The target is a bacterial cupin type-2 domain-containing protein: MDARPRVSPRPRLETHQSPHHADTPVTTPPPPGRASREPDAIAPDGSEIRLLATQAHGATRASLCEVRLGPGAVSRPVSHRSVEEIWYVVGGRGQVWRCPPGARAEPIEVGPGDAVVIPTGWRFQFRAAPDGALRVLCYTCPPWPGADEAEAAESGGLGEPTV

The starting design is an 80-residue minibinder: MSAEEIREIRKKRAEKAIEFYEKNREKLEKGFEEGKLAAILDLENGIIYPVPAEEAEEWMKKGYLLMNPKKILEYLRQYL

In silico complex, binder last:
């Protein structure tokens, strides 16, 4: 298991500019992320993940993925230790439950065009309506730190998980 | 460390991971296909760990993603 923190900055070792040979290096930007037919991964809350903008795509301070729950699916309730997420619904309808530590909360209805913040430390759970998949763009800041970030919650606000 | 230096470290790491995967492709792919191995993605560092399938849930509880094994090489090549 290798979840080490980032190393300290170091100066560039071999940069030496020559006016004629280094005047404009061609840099190929990372290719765009594209949502694939099949998910790239499954998240700890059981949702499907399609990676769109990660460090492999050149993102350094945040990441973007498409999160998907199948029709009628209910995610596992979790909380995050350090990241904040902003969700934007691009398709389907469903419910989102978000709850501060030590509190109670009611779910909200969501549909295309809605944006929802998942604050750090809050428990959350979501579900898709029975007639279609719920598709959400998930912006995560800072980048996912790895070990110990996701914690299972004993209960959520939307019933038993199906995934 | 500058963004350029971090990118180079991740590129070199991915090159080594691809080489490892290519050298062990038949064994790894058989293990994934038979459900004996799971692929765990450390998204922050861009590292994929092949682990025994029975360990996958524990890794996911720690915040790692369960990677689709058919996408391992495609993912790693994005760093090149």
């Amino acid at each position: 298991m290798d979840a080490r923190p980032r190393v300290s900055p170091r100066p560039r070792l071999e940069t030496h500019q020559s006016p004629h040979h280094a005047d404009t290096p061609v840099t190929t930007p990372p290719p765009p992320g594209r949502a694939s037919r099949e998910p790239d991964a499954i998240a700890p809350d059981g949702s499907e993940i399609r990676l769109l903008a990660t460090q492999a795509h050149g993102a350094t301070r945040a990441s973007l993925c498409e999160v998907r729950l199948g029709p009628g699916a209910v995610s596992r309730p979790v909380s995050h230790r350090s990241v904040e997420e902003i969700w934007y619904v691009v398709g389907g309808r469903g419910q989102v439950w978000r709850c501060p530590p030590g509190a109670r909360a009611e779910p909200i209805e969501v549909g295309p065009g809605d944006a929802v913040v998942i604050p750090t430390g809050w428990r959350f759970q979501f579900r898709a309506a029975p007639d279609g998949a719920l598709r959400v763009l998930c912006y995560t800041c800072p980048p996912w730190p790895g070990a110990d970030e996701a914690e299972a919650a004993e209960s959520g606000g939307l019933g038993e998980p199906t995934v | 460390m500058s963004a350029e230096e971090i990118r180079e470290i991740r590129k070199k790491r991915a090159e080594k991971a691809i080489e490892f995967y290519e050298k062990n492709r038949e064994k790894l792919e058989k293990g994934f296909e038979e459900g004996k191995l799971a692929a765990i993605l450390d998204l922050e560092n861009g590292i994929i760990y092949p682990v025994p399938a029975e360990e996958a849930e524990e890794w996911m509880k720690k915040g790692y993603l369960l990677m689709n094994p058919k996408k391992i090489l495609e993912y790693l090549r994005q760093y090149l």

The site spans the target's D40–A43 strand, L51, a helical patch at Q55 and A56, and the W144–D148 loop. Binder L66 and N68 pair with that strand through backbone hydrogen bonds, while the binder's third helix reaches from target D40 to A56. All structures and binding outcomes here are computed, and only experiments could confirm them. Substitutions are always in the binder, and each variant is compared with the incumbent, the best design so far.

With E5V+Y64H, the binder is predicted to hold the target about as firmly as the starting design. Position 5, in the first helix, makes no lasting contact. Loop residue H64 keeps tyrosine's contact with target A147 and adds G146, so a smaller ring seems acceptable.

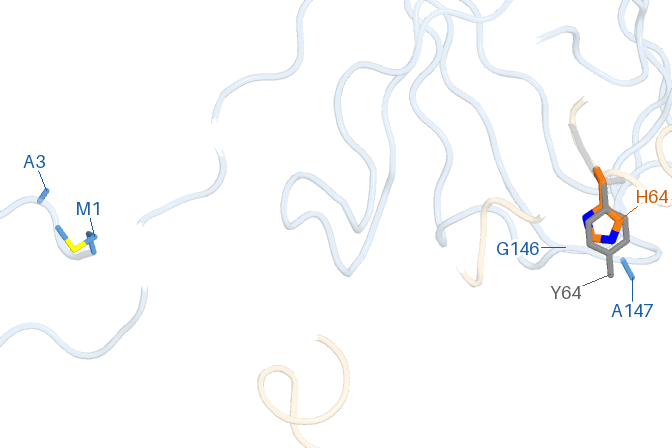
Y64H near target G146 and A147, with the old side chain gray, the new one orange and target residues blue. The close-ups each come from a single predicted structure, whose polar contacts are dashed; only those that persist from model to model count as bonds in the text.

M1A+M60Q presumably makes the binder inferior to the incumbent. Position 1 stays clear of the target. In the second helix, M60 rests against target I42 and P44, whereas Q60 only grazes them, suggesting that the polar amide covers this greasy patch poorly.

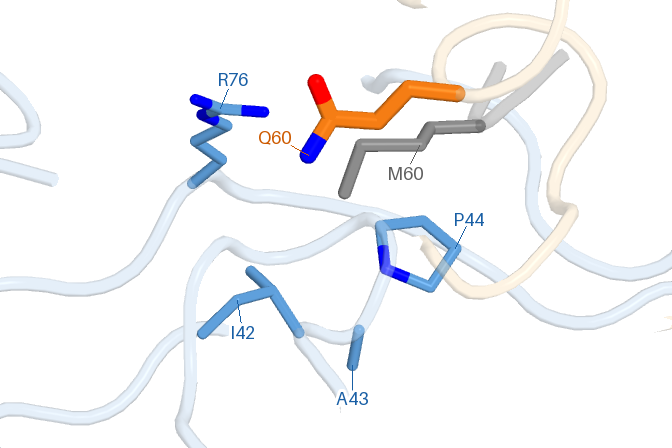
M60Q with target I42, A43, P44 and R76.

For M67W+K71N, predicted binding falls steeply, and no reliable pose emerges. In the third strand, M67 only brushes target D40 and A41, while third-helix K71 forms a salt bridge with D40 and hydrogen-bonds to S36 and the E38 backbone. Tryptophan's bulk or asparagine's lack of charge and reach could be responsible.

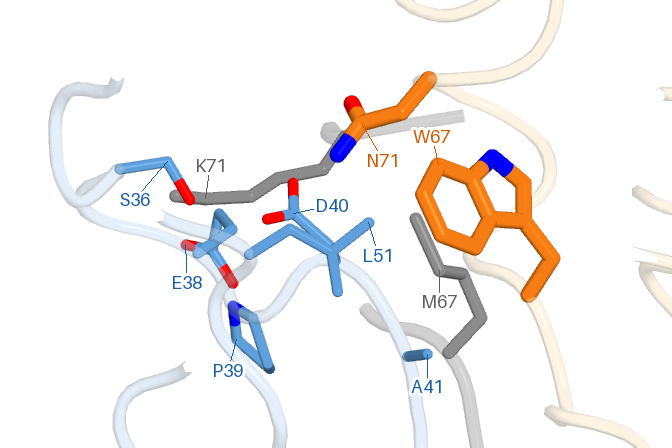
M67W+K71N with target S36, E38, P39, D40, A41 and L51.

With N45D+Y79F, the modelled hold weakens. Loop position 45 loses its faint touch on target Q55. In the third helix, F79 still meets target A56 but lacks the hydroxyl to hydrogen-bond with Q55. The binder shifts and picks up target R12 and L13, apparently without making up the loss.

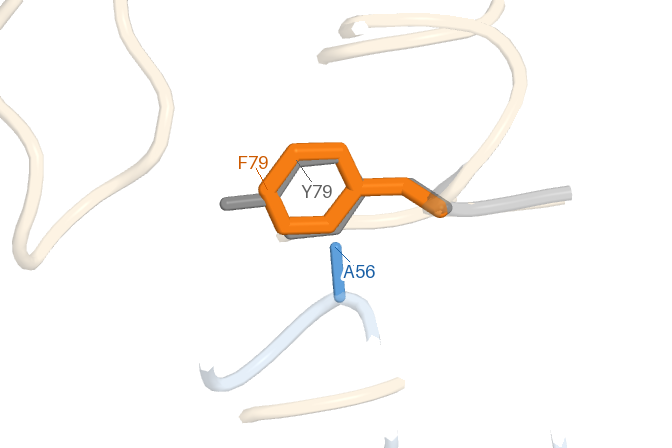
Y79F by target A56, with the old binder laid onto the new pose.

M60H+K71R presumably leaves the binder on par with the incumbent. H60 keeps the contacts with target I42 and P44 and hydrogen-bonds to the I42 and A43 backbone. R71 gives up target S36 and E38 but retains the D40 salt bridge. Gains and losses may cancel.

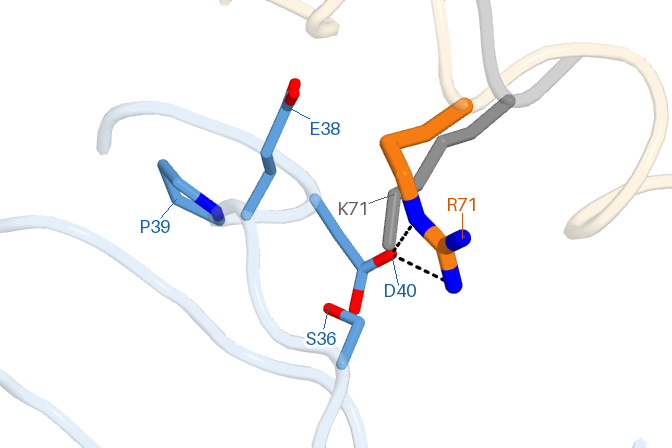
K71R with target S36, E38, P39 and D40.

E4P+Y64T sends predicted binding downward. T64 scarcely reaches target A147, which both rings covered. Position 4 makes no lasting contact, but proline could disturb the first helix, so the cause is uncertain.

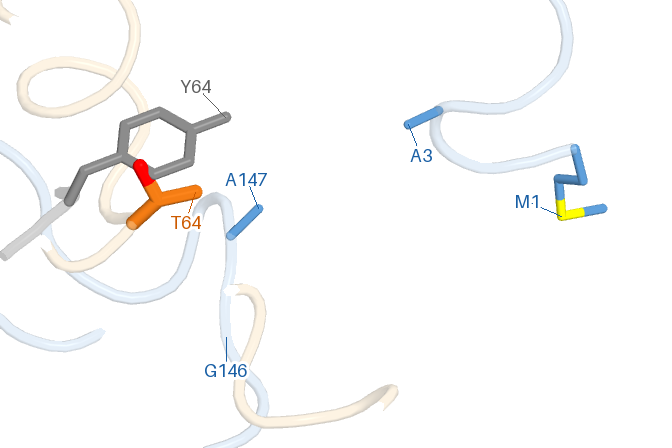
Y64T near target G146 and A147.

With E44Q+G63F, the binder is expected to grip less firmly. Both loop positions lose backbone hydrogen bonds, 44 to target Q55 and 63 to W144, although Q44 stays against P145. F63 finds target P44 and A150–A152, but may cost the loop a shape that glycine allows.

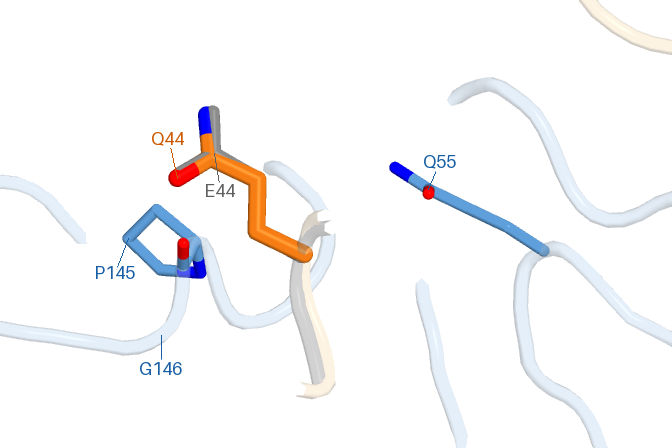
E44Q with target Q55, P145 and G146, the old binder laid onto the new pose.

I6E+I48V presumably makes a superior binder, and becomes the incumbent. Neither position, in the first helix and second strand respectively, steadily touches the target before or after. The pose moves and binder R10 no longer lies against target Q55, but the contacts do not explain the gain.

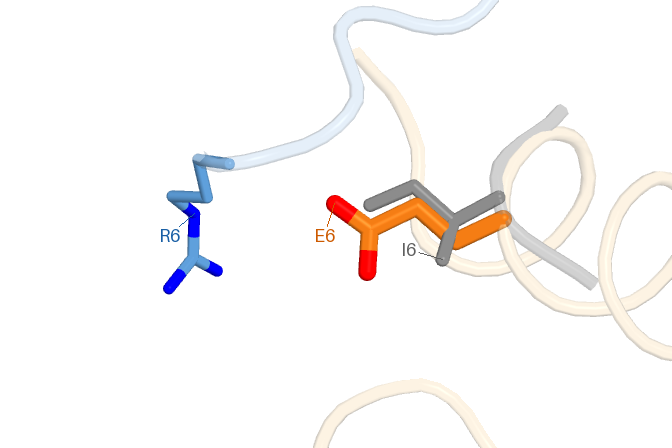
I6E with target R6.

For R10M+L43V, predicted binding declines. In the incumbent, first-helix R10 hydrogen-bonds to target Q55, which methionine only skims. Loop residue L43 touches target L51 and W144, while the shorter valine reaches only W144. Either loss could matter.

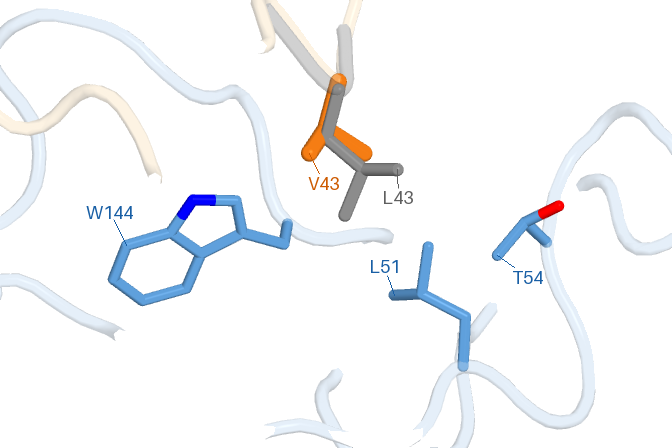
L43V with target L51, T54 and W144.

With Q78L, the modelled hold is firmer, and this variant becomes the incumbent. Glutamine in the third helix hardly meets target A56 and H57. Leucine settles against both and P31, probably burying more nonpolar surface. As the pose adjusts, binder R7 hydrogen-bonds to the target's Q55 backbone, and binder Y75 and Y79 gain contact with target A56 and Q55 respectively, though K71 slips off target E38.

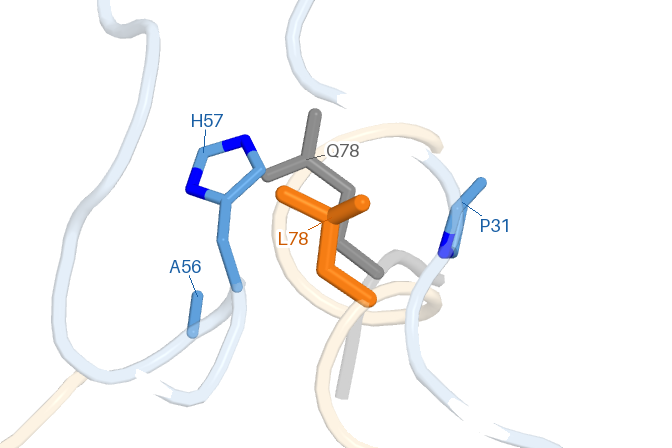
Q78L with target P31, A56 and H57.

A3L+Y64F presumably leaves binding level with the incumbent. L3, in the first helix, makes fuller contact with target T60, to no evident benefit. F64 covers target A147 as tyrosine does, suggesting that the hydroxyl is dispensable.

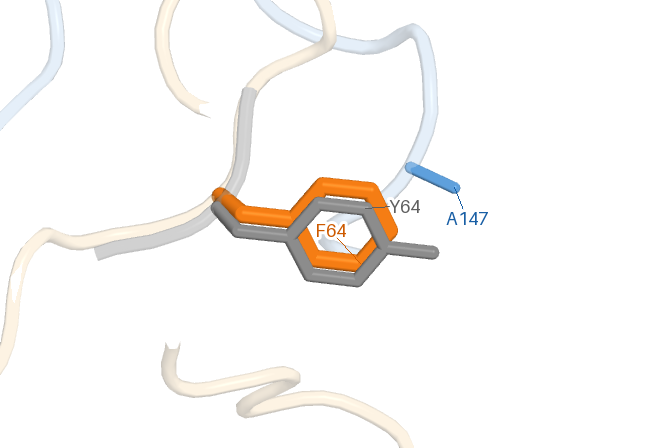
Y64F with target A147.

Y75N sends predicted binding sharply downward. The third-helix tyrosine spans target L51 and A56, while the small, polar asparagine only grazes L51. Binder R7 and Y79 also lose contacts with target Q55, and L78 with P31, so the ring probably seats this whole side of the interface.

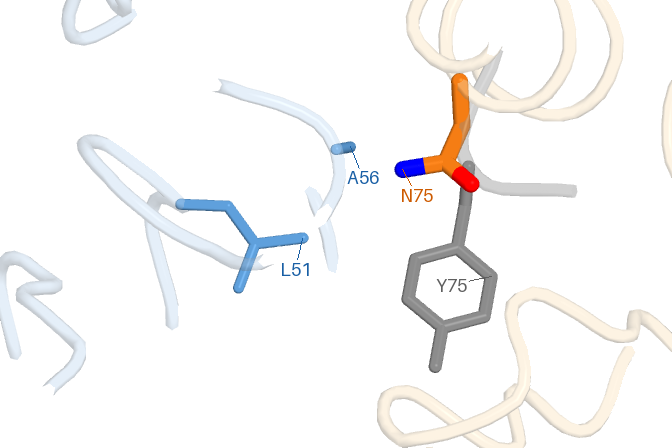
Y75N with target L51 and A56.

With L43Y+K71Q, the binder is expected to hold far less firmly. Y43 keeps target T54 but trades L51 for W144. Neutral Q71 still touches target D40 but loses the salt bridge and the S36 hydrogen bond, while binder R7 and Y79 lose contacts with target Q55. Lost charge would fit all the replacements at 71, though none is tested alone.

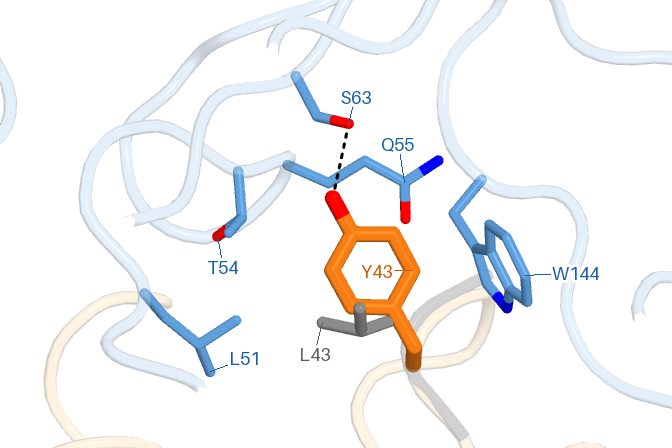
L43Y with target L51, T54, Q55, S63 and W144.

E44K+P50L presumably gives a binder superior to the incumbent, and both substitutions carry forward. K44 meets target P145 as glutamate does, and its positive charge might suit the nearby acidic D148 and E149, though no salt bridge appears. In the second strand, L50 adds a light touch on target R4 and P5, and binder K71 regains target E38. Neither substitution can be credited alone.

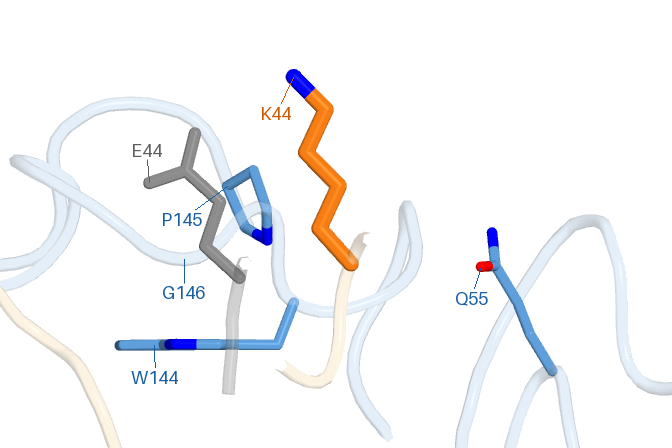
E44K with target Q55, W144, P145 and G146.

For I9Y, predicted binding stays about level. Neither side chain at this first-helix position keeps contact with the target, so the ring seems to add nothing.

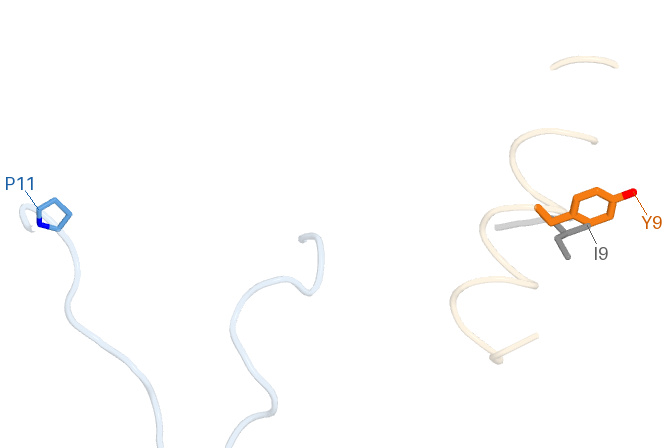
I9Y with target P11.

With L66Y+Y75A, the modelled hold is much weaker. In the third strand, Y66 preserves the backbone bond to target I42 and adds side-chain contact. A75 loses target L51 and A56, and binder R7 loses its bonds to the target's Q55 and A56 backbone. Given Y75N, the missing ring at 75 is the likelier cause.

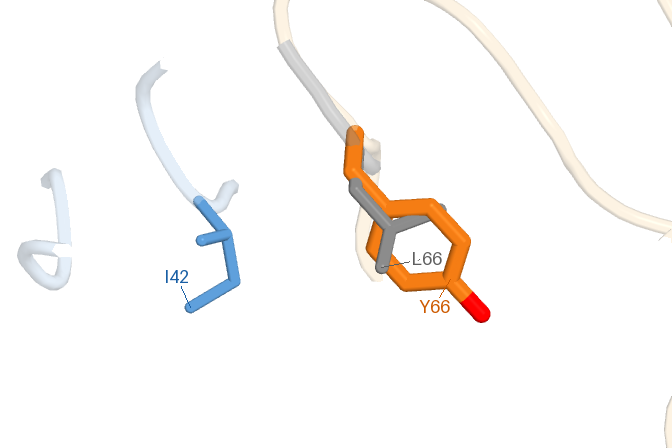
L66Y with target I42.

The best design carries I6E+E44K+I48V+P50L+Q78L and is predicted to bind far better than the start, with a confidently modelled interface: MSAEEEREIRKKRAEKAIEFYEKNREKLEKGFEEGKLAAILDLKNGIVYLVPAEEAEEWMKKGYLLMNPKKILEYLRLYL

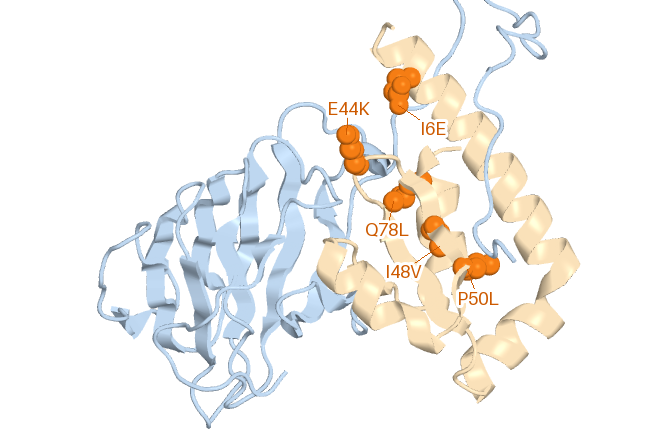
The whole final complex, target pale blue and binder pale orange, with side chains that differ from the start as orange spheres.

The predictions favor a binder that pairs its backbone with the target's D40–I42 through positions 66 and 68 and covers the neighboring nonpolar surface. The clearest preferences, each shown by a single substitution, are a large ring at 75 over target L51 and A56, and leucine at 78 against target P31, A56 and H57.

Paired substitutions suggest, less firmly, a long positive side chain at 71 for target D40, a ring at 64 over target A147, and methionine or histidine at 60 against target I42. They also favor keeping binder L43 against target L51, G63 beside target W144, R10 bonded to target Q55, and tyrosine at 79. The changes to avoid are small side chains at 75 and, more tentatively, neutral amides at 60 or 71 and added bulk at 43, 63 or 67.